# Editing a minibinder against Armadillo repeat-containing protein 8

The target is Armadillo repeat-containing protein 8 from Symbiodiniaceae.

Target sequence: MLSLHSENSRVQAFGCALLQSCACNSPEMRIRIGEMGGVEAIVQAMQQDLKAANVQAFGASALQSLAMQNQDNVRRCHKLKVVDLVADAMEAHPYSLKLREFGEMLTNTIEG

Starting binder sequence: MLSARERRLAARRAGTRRRADDALEEFDRNGSVSVGDDRERPRRVGFRDEDELIEFAIFLVAQ

Predicted complex (target, then binder):
Amino acid sequence: MLSLHSENSRVQAFGCALLQSCACNSPEMRIRIGEMGGVEAIVQAMQQDLKAANVQAFGASALQSLAMQNQDNVRRCHKLKVVDLVADAMEAHPYSLKLREFGEMLTNTIEG
Amino acid sequence: MLSARERRLAARRAGTRRRADDALEEFDRNGSVSVGDDRERPRRVGFRDEDELIEFAIFLVAQ
């Protein structure tokens, strides 16, 4: 049975998927999304409900697309302590393959 | 009486909410949604430009 948390998490995951789709093949969109507060919004959504596996997985995927080859977005992720957030998310959801894949990629992008 | 700027912001928010409902139904049906990397994609999803699409996506993330 769906709860109000499930409804919000579906909408939030969808928003993350839209940002990822905008960013994945467009360096210009990565810049623009970063300037408009997209990184901060995704991080806040992930922090709001660690138990929402779909938000964690889609959020990590979106952050990876934004941080890829974009140092300003990497710096935003550093400031917001995204590596710690992703580690907590992966620990909370050890069976989410999407989260593990993109969480590891994202950590490498931020730290590497 | 609302200023011209305030009226434009209110209209954008109302349009964003309507598009949010439609796009969420698409995501629920398909498990994904696709947007273009060019100017034609925002019009296909019902947006004037890339900034409006980004504002819509950020609005959804913030829900």

All structures and binding effects described here are computed predictions, not experimental measurements.

## Round 1: D37W and V61F

With the starting design as the reference, what do the binder edits D37W and V61F do?

Result: The variant is a far poorer predicted binder, cannot be placed reliably on the target, and is dropped. In binder helix 3, V61 nestles against target G15, C16, A41 and I42, while binder loop residue D37 has no lasting contact. A rigid ring may fit badly at position 61, although either edit could be responsible.

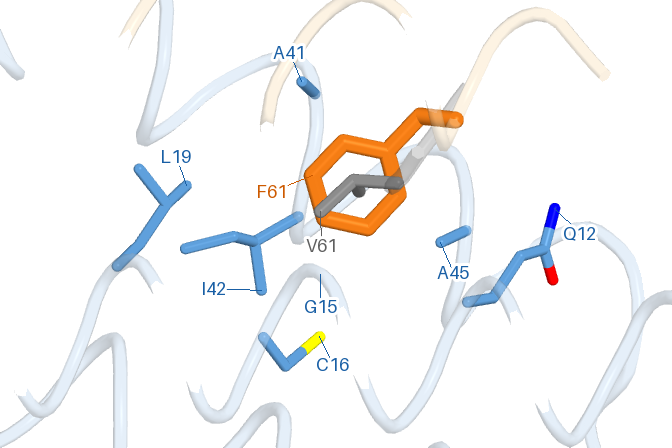
V61F with target Q12, G15, C16, A41 and I42, showing the old side chain in gray, the new one in orange and target residues in blue. These views use one predicted model apiece and draw its polar contacts as dashes; only those that persist from model to model count as bonds in the text.

## Round 2: I54L, F56I, A57L and A62Q

How does the design fare with I54L, F56I, A57L and A62Q, all in helix 3?

Result: It is a poorer predicted binder, so the reference stands. Binder L54 adds target C22, L57 keeps target L18 and L19, and Q62 reaches target A41. However, I56 loses the contact F56 makes with target L18, and binder V35, L53 and L60 also lose packing. The helix may sit less snugly overall.

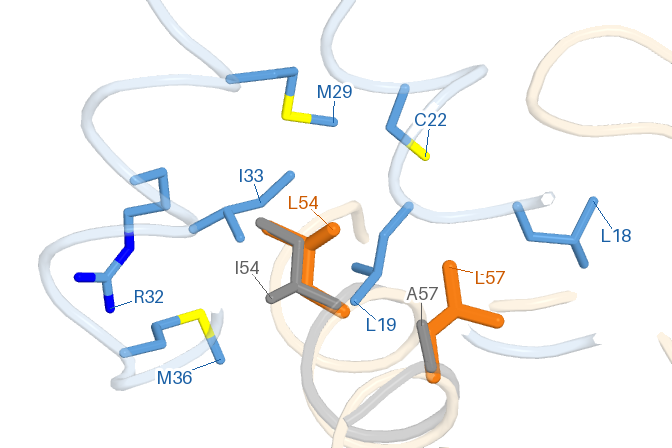
I54L and A57L with target L18, L19, C22, M29 and M36.

## Round 3: F27H

What follows from F27H, which puts a smaller, more polar ring in helix 1?

Result: The variant is about as good a predicted binder as the reference, which is kept. Binder F27 touches target F14, A17 and F58, whereas H27 retains only F14. The lost contacts seem dispensable in this design.

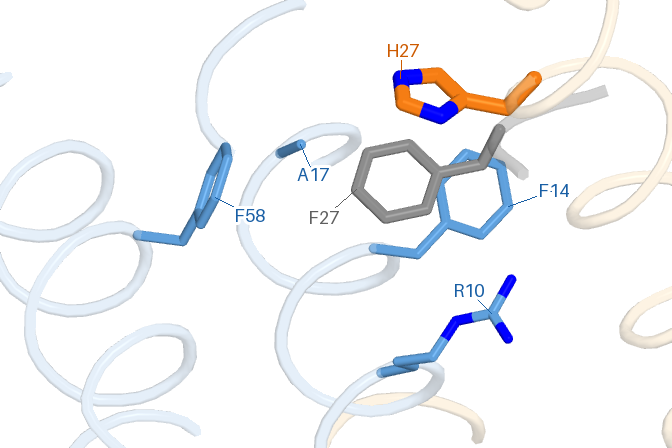
F27H with target R10, F14, A17 and F58.

## Round 4: V61M

How does V61M, a longer, unbranched side chain in helix 3, compare?

Result: This is a better predicted binder and becomes the reference. Binder M61 keeps valine's contacts, including the backbone hydrogen bond to target Q12, and adds packing against target Q12 and L19. Flexible methionine probably fills this largely nonpolar pocket more completely.

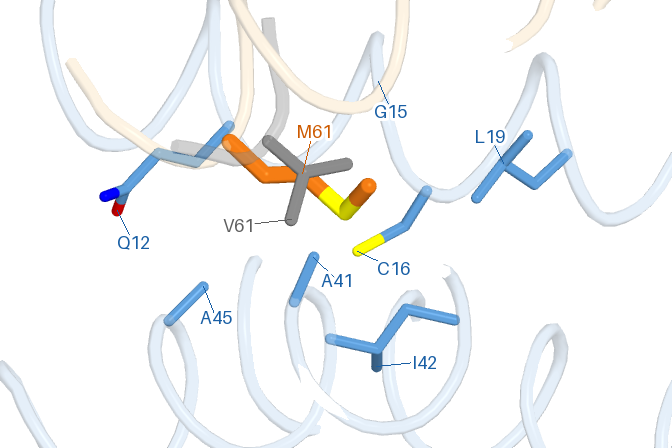
V61M with target Q12, G15, C16, L19, A41 and I42.

## Round 5: R19M and L24F

What happens when helix 1 takes R19M and L24F?

Result: The pair gives a poorer predicted binder and is discarded. Binder position 19 has no stable target contact either way, and F24 lies against target R10 and F14 as leucine does. Elsewhere, binder D28 loses packing with target R10, and binder V35 and R41 with target C22, so the cost may be indirect.

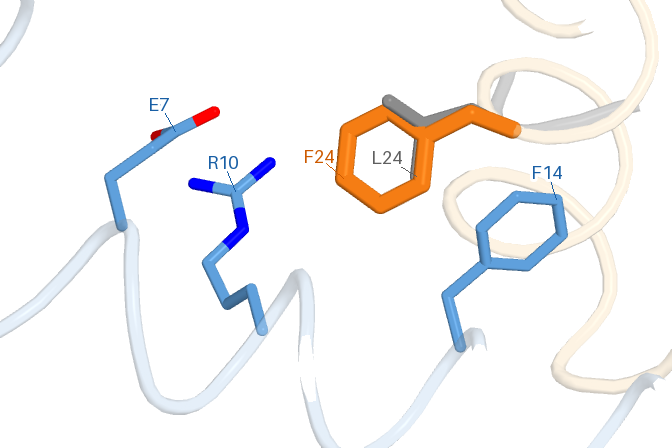
L24F with target E7, R10 and F14.

## Round 6: I58N and Q63Y

What is the effect of I58N in helix 3 with Q63Y at the binder's tail?

Result: The design is a far poorer predicted binder, and neither edit is kept. Binder I58 covers target G38 and A41; N58 gives up G38 and hydrogen-bonds to the backbone of target M36. Y63 loses glutamine's contact with target V11. The new hydrogen bond apparently cannot compensate for the lost packing.

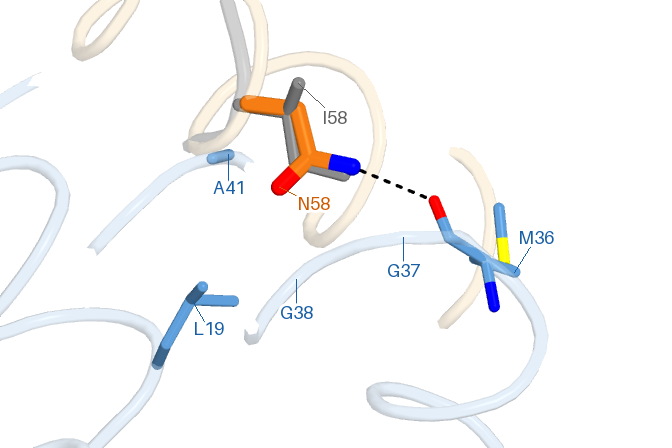
I58N with target L19, M36, G37, G38 and A41.

## Round 7: R19M and E50L

How do R19M in helix 1 and E50L in helix 3, each removing a charge, affect the design?

Result: They make it a poorer predicted binder, leaving the reference unchanged. Binder L50 touches target M29 just as glutamate does, and M19 finds no steady partner. Binder R41 loses target C22 and M29, but the edited residues' own contacts do not explain the decline.

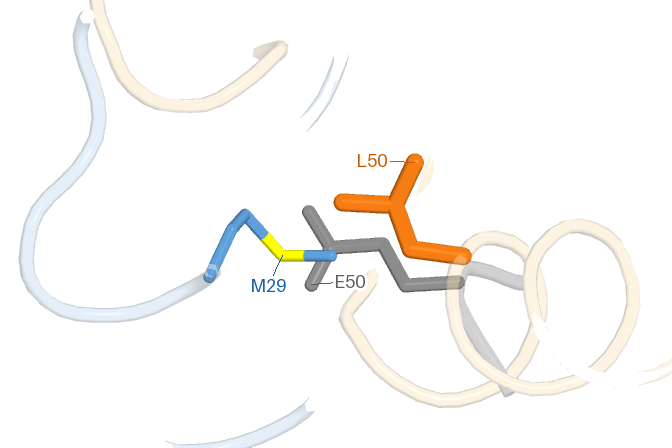
E50L with target M29.

## Round 8: D37H, E50W, A57Y and M61Y

What comes of D37H in the loop with E50W, A57Y and M61Y in helix 3?

Result: A far poorer predicted binder emerges, with no dependable bound arrangement, and the reference holds. Binder A57 and M61 sit close against target G15 and L19. Tyrosines there plausibly crowd the helices apart, though no edit is isolated.

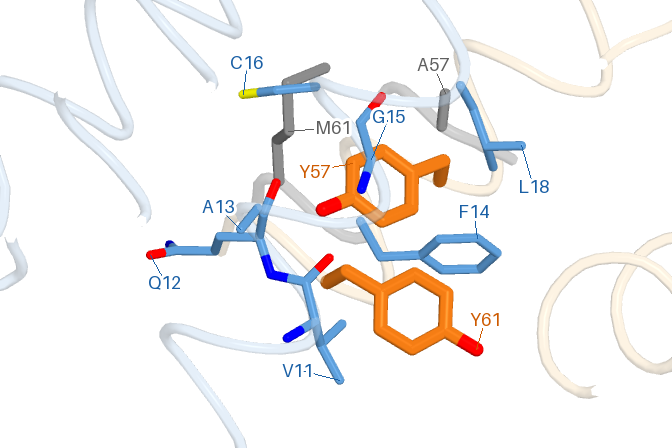
M61Y and A57Y, with the variant laid onto the earlier design's pose, near target Q12, G15, C16 and L18.

## Round 9: A23I and L24I

How does the binder respond to neighboring isoleucines, A23I and L24I, in helix 1?

Result: It is a poorer predicted binder, and both edits are dropped. Binder I23 touches only target F14, as alanine does, while I24 keeps F14 but loses target R10. That loss may matter, as may isoleucine's branching near the backbone, which suits helices less well.

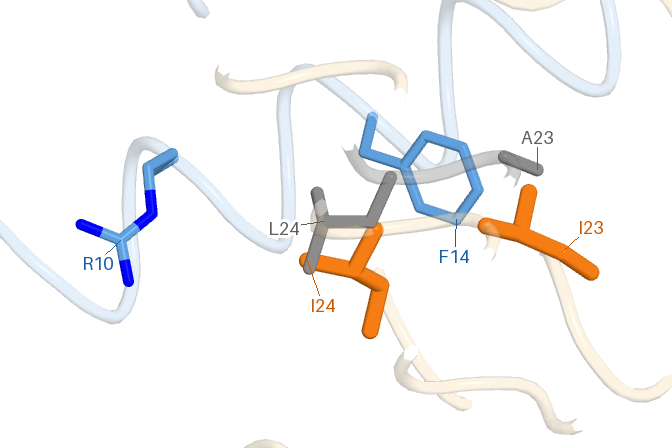
L24I and A23I with target R10 and F14.

## Round 10: V35L, R41T, D51Q and I54R

What do V35L in the loop, R41T in helix 2, and D51Q and I54R in helix 3 do together?

Result: The combination is a far poorer predicted binder, its placement is uncertain, and it is set aside. In the reference, binder D51 forms a salt bridge with target R32, and I54 lies among target L19, M29, R32, I33 and M36. Removing the acid and pushing a positive charge into this mostly oily patch are both plausible causes.

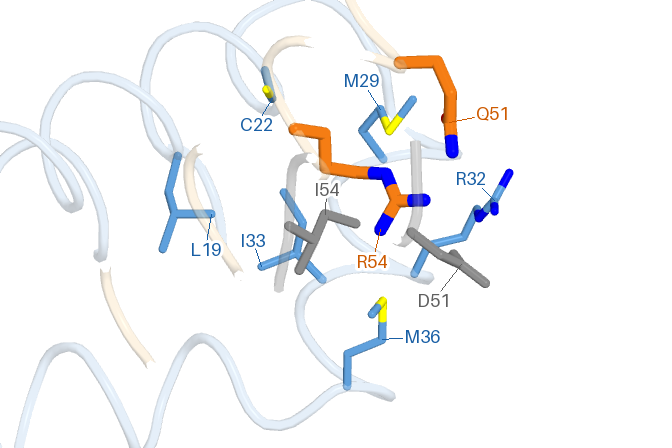
I54R and D51Q with target L19, M29, R32, I33 and M36.

## Round 11: A57G and Q63M

Where does A57G in helix 3, paired with Q63M at the tail, leave the design?

Result: It is a far poorer predicted binder, so the reference remains. Binder A57 rests against target G15, L18 and L19, which glycine only grazes, while M63 preserves the contact with target V11. Binder V33 and V35 also lose backbone hydrogen bonds to target S21. Glycine may leave a gap and loosen the helix, but it is not tested alone.

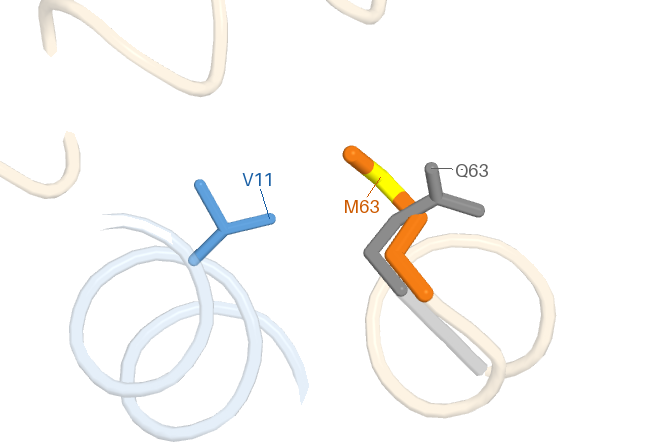
Q63M with target V11.

## Round 12: R19M

What does R19M in helix 1 do by itself?

Result: Alone, it yields a poorer predicted binder and is not adopted. Neither side chain holds a target contact, so there is no direct explanation, although binder V33 loses its hydrogen bond to target S21. R19M could therefore account for the declines in rounds 5 and 7.

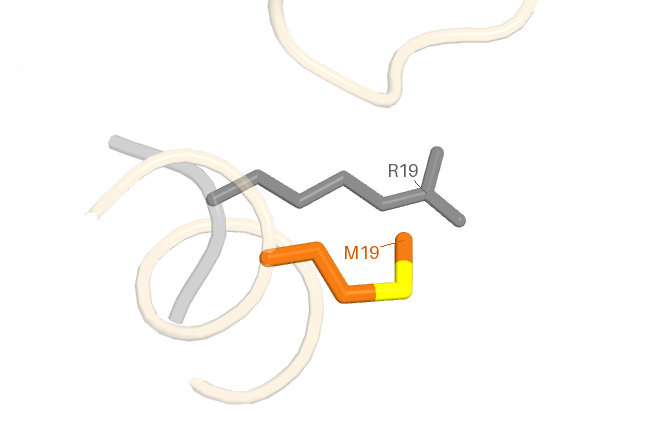
R19M, with the old binder laid onto the new pose and no target residue close enough to draw.

## Round 13: F27K, G31N, E50L and I58D

How does the design fare with F27K in helix 1, G31N in the loop, and E50L and I58D in helix 3?

Result: This variant is a far poorer predicted binder with no trustworthy placement, and it is dropped. Binder F27 lies against target A13, F14, A17 and F58, and binder I58 against target G38 and A41. Burying charges on these nonpolar surfaces is probably costly, though the edits cannot be separated.

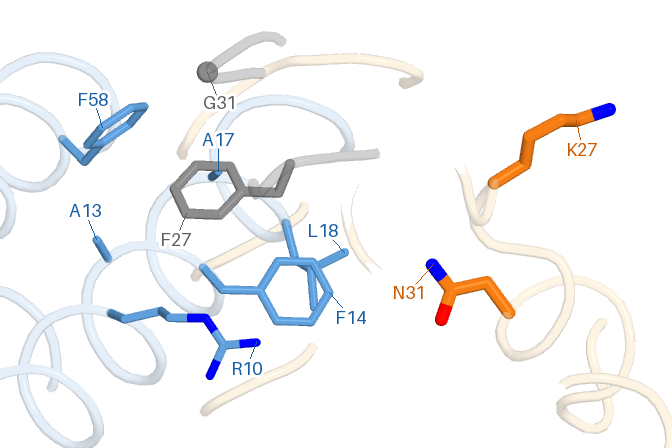
F27K and G31N, with the variant laid onto the earlier design's pose, near target A13, F14, A17 and F58.

## Round 14: T16F, A23F, L24F and E50L

What happens with T16F, A23F and L24F in helix 1, plus E50L in helix 3?

Result: Together they give a better predicted binder, the new reference. Binder F23 keeps target F14 and also reaches target L18. Binder F24 and L50 retain their predecessors' partners, and F16 has no stable contact. Elsewhere, binder R39 gains a hydrogen bond to the backbone of target C22. Broader nonpolar coverage around target F14 and L18 may help, but the credit belongs to the set.

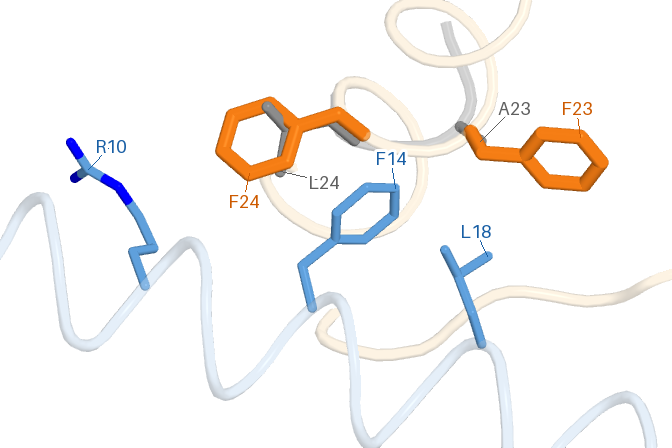
L24F and A23F with target R10, F14 and L18.

## Round 15: V33A

What is the effect of V33A, which shortens a loop side chain?

Result: The design becomes a far poorer predicted binder, so valine stays. Binder V33 contacts target A17 and L18 and makes a backbone hydrogen bond to target S21, whereas alanine merely brushes S21. Binder F27 also loses target A13 and F58, suggesting that valine steadies both the loop and the adjoining helix.

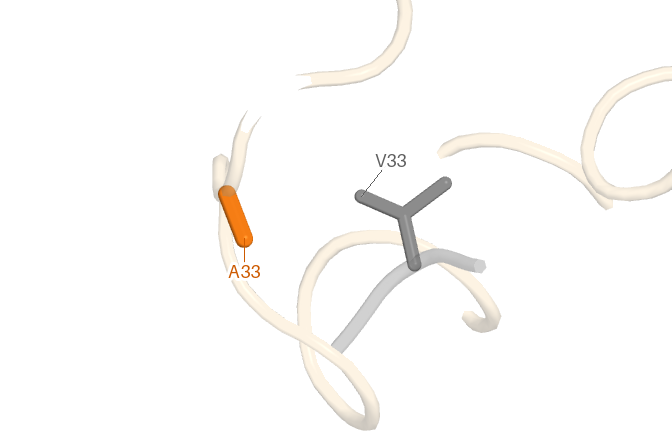
V33A, with the old binder laid onto the new pose and no target residue near enough to show.

## Round 16: E26D

What does E26D, a shorter acid in helix 1, change?

Result: It produces a far poorer predicted binder and is rejected. Neither acid steadily touches the target, yet binder F23, F24 and F27 lose contacts with target L18, F14 and A17, respectively. Aspartate favors helices less than glutamate does and may disturb how these rings are presented.

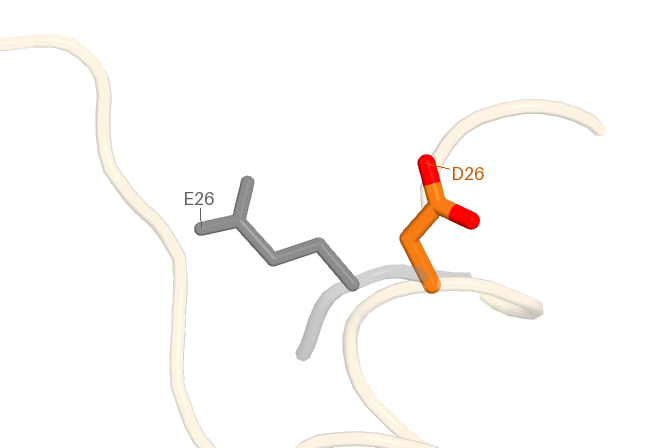
E26D, with no target residue close enough to draw.

## Round 17: V35T

How does V35T, exchanging a methyl group for a hydroxyl in the loop, compare?

Result: The threonine variant is a far poorer predicted binder, and the reference is retained. Binder T35 keeps the backbone hydrogen bond to target S21 and adds one from its side chain, but no longer packs there. Binder I54 also loses target C22. The new bond may not repay the cost of stripping water from the hydroxyl.

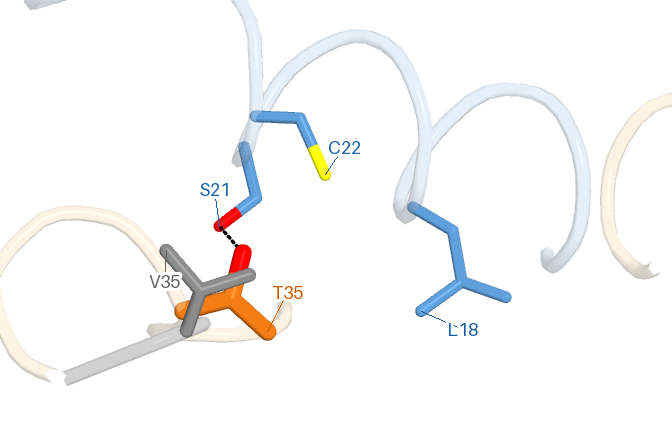
V35T with target L18, S21 and C22.

## Round 18: R19M and V45Y

What follows from R19M in helix 1 together with V45Y in helix 2?

Result: The design is a better predicted binder and takes over as the reference. The binder shifts on the target, and its M19 now meets target F14, while Y45, like valine, has no lasting contact. Binder F16 gains target V11 and F14, and binder D21 forms a salt bridge with target R10, although binder F23 and F27 give up some contacts. Since R19M alone is unfavorable in round 12, its effect may depend on Y45 or on the edits from round 14.

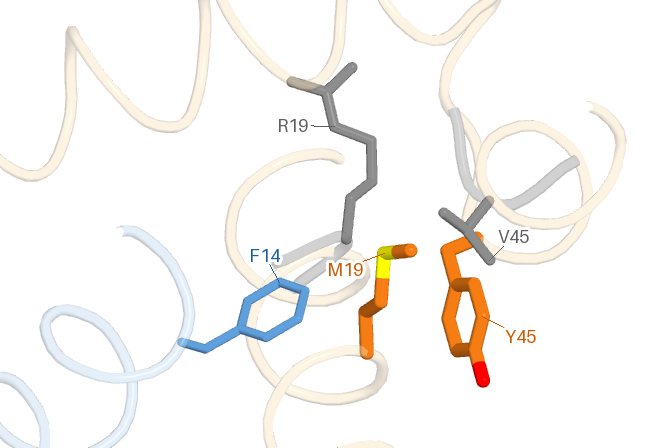
R19M and V45Y, with the old binder laid onto the new pose and target F14 drawn.

## Round 19: G36S and M61W

What do G36S in the loop and M61W in helix 3 bring?

Result: They give a far poorer predicted binder and are not kept. Binder S36 hydrogen-bonds to target S21 through its side chain, replacing glycine's backbone bond. W61 keeps methionine's partners and adds target Q12, Q44 and A45, but binder I58 loses target L19 and binder A62 loses its hydrogen bond to target Q44. Tryptophan may displace the helix despite its added contacts, or serine may strain the loop.

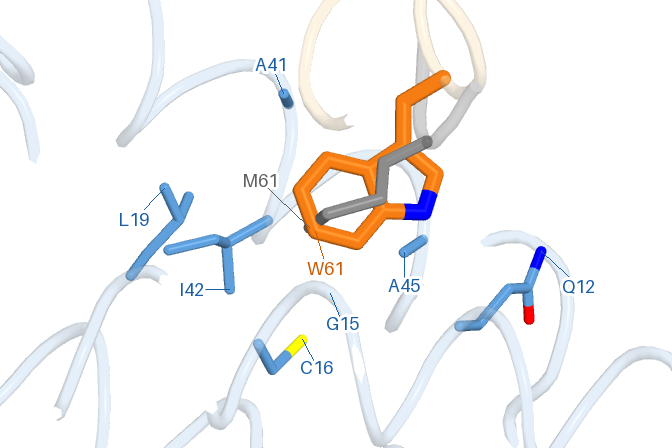
M61W with target Q12, G15, L19, A41, I42 and A45.

## The final design

The round 18 reference is the best overall, carrying T16F, R19M, A23F, L24F, V45Y, E50L and V61M. It is a far better predicted binder than the starting design, and its interface is modelled with confidence.

Final binder sequence: MLSARERRLAARRAGFRRMADDFFEEFDRNGSVSVGDDRERPRRYGFRDLDELIEFAIFLMAQ

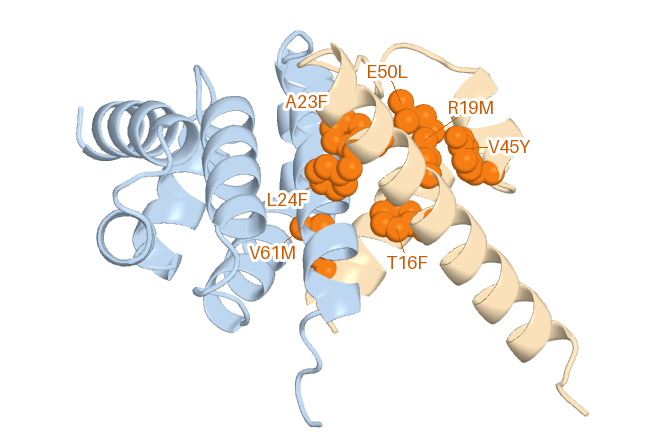
The whole final complex, with the target in pale blue, the binder in pale orange and side chains that differ from the start as orange spheres.

## What this target wants from a binder

The predictions favor a closely fitted nonpolar face on binder helix 3, where L50, L53, I54 and I58 cover target L18, L19, C22, M36 and G38. Methionine is favored at binder position 61, in the pocket lined by target G15, C16, L19, A41 and I42; V61M is the only improvement shown by a single edit.

On helix 1, they favor aromatic and other nonpolar side chains, with binder F16, M19, F23 and F24 surrounding target F14. Salt bridges flank these patches, joining binder R17, D21 and D51 to target E7, R10 and R32, respectively. In the binder loop, valine is preferred to alanine at 33 and to threonine at 35, and the G36 backbone bonds to target S21.

The predictions disfavor aspartate at binder position 26, even without a steady target contact. Less certainly, because the edits come in groups, they also disfavor aromatic rings at 61, replacing alanine at 57, arginine at 54, and polar or charged residues at 58. An added hydrogen bond does not by itself make a better predicted binder, particularly when nonpolar packing is lost.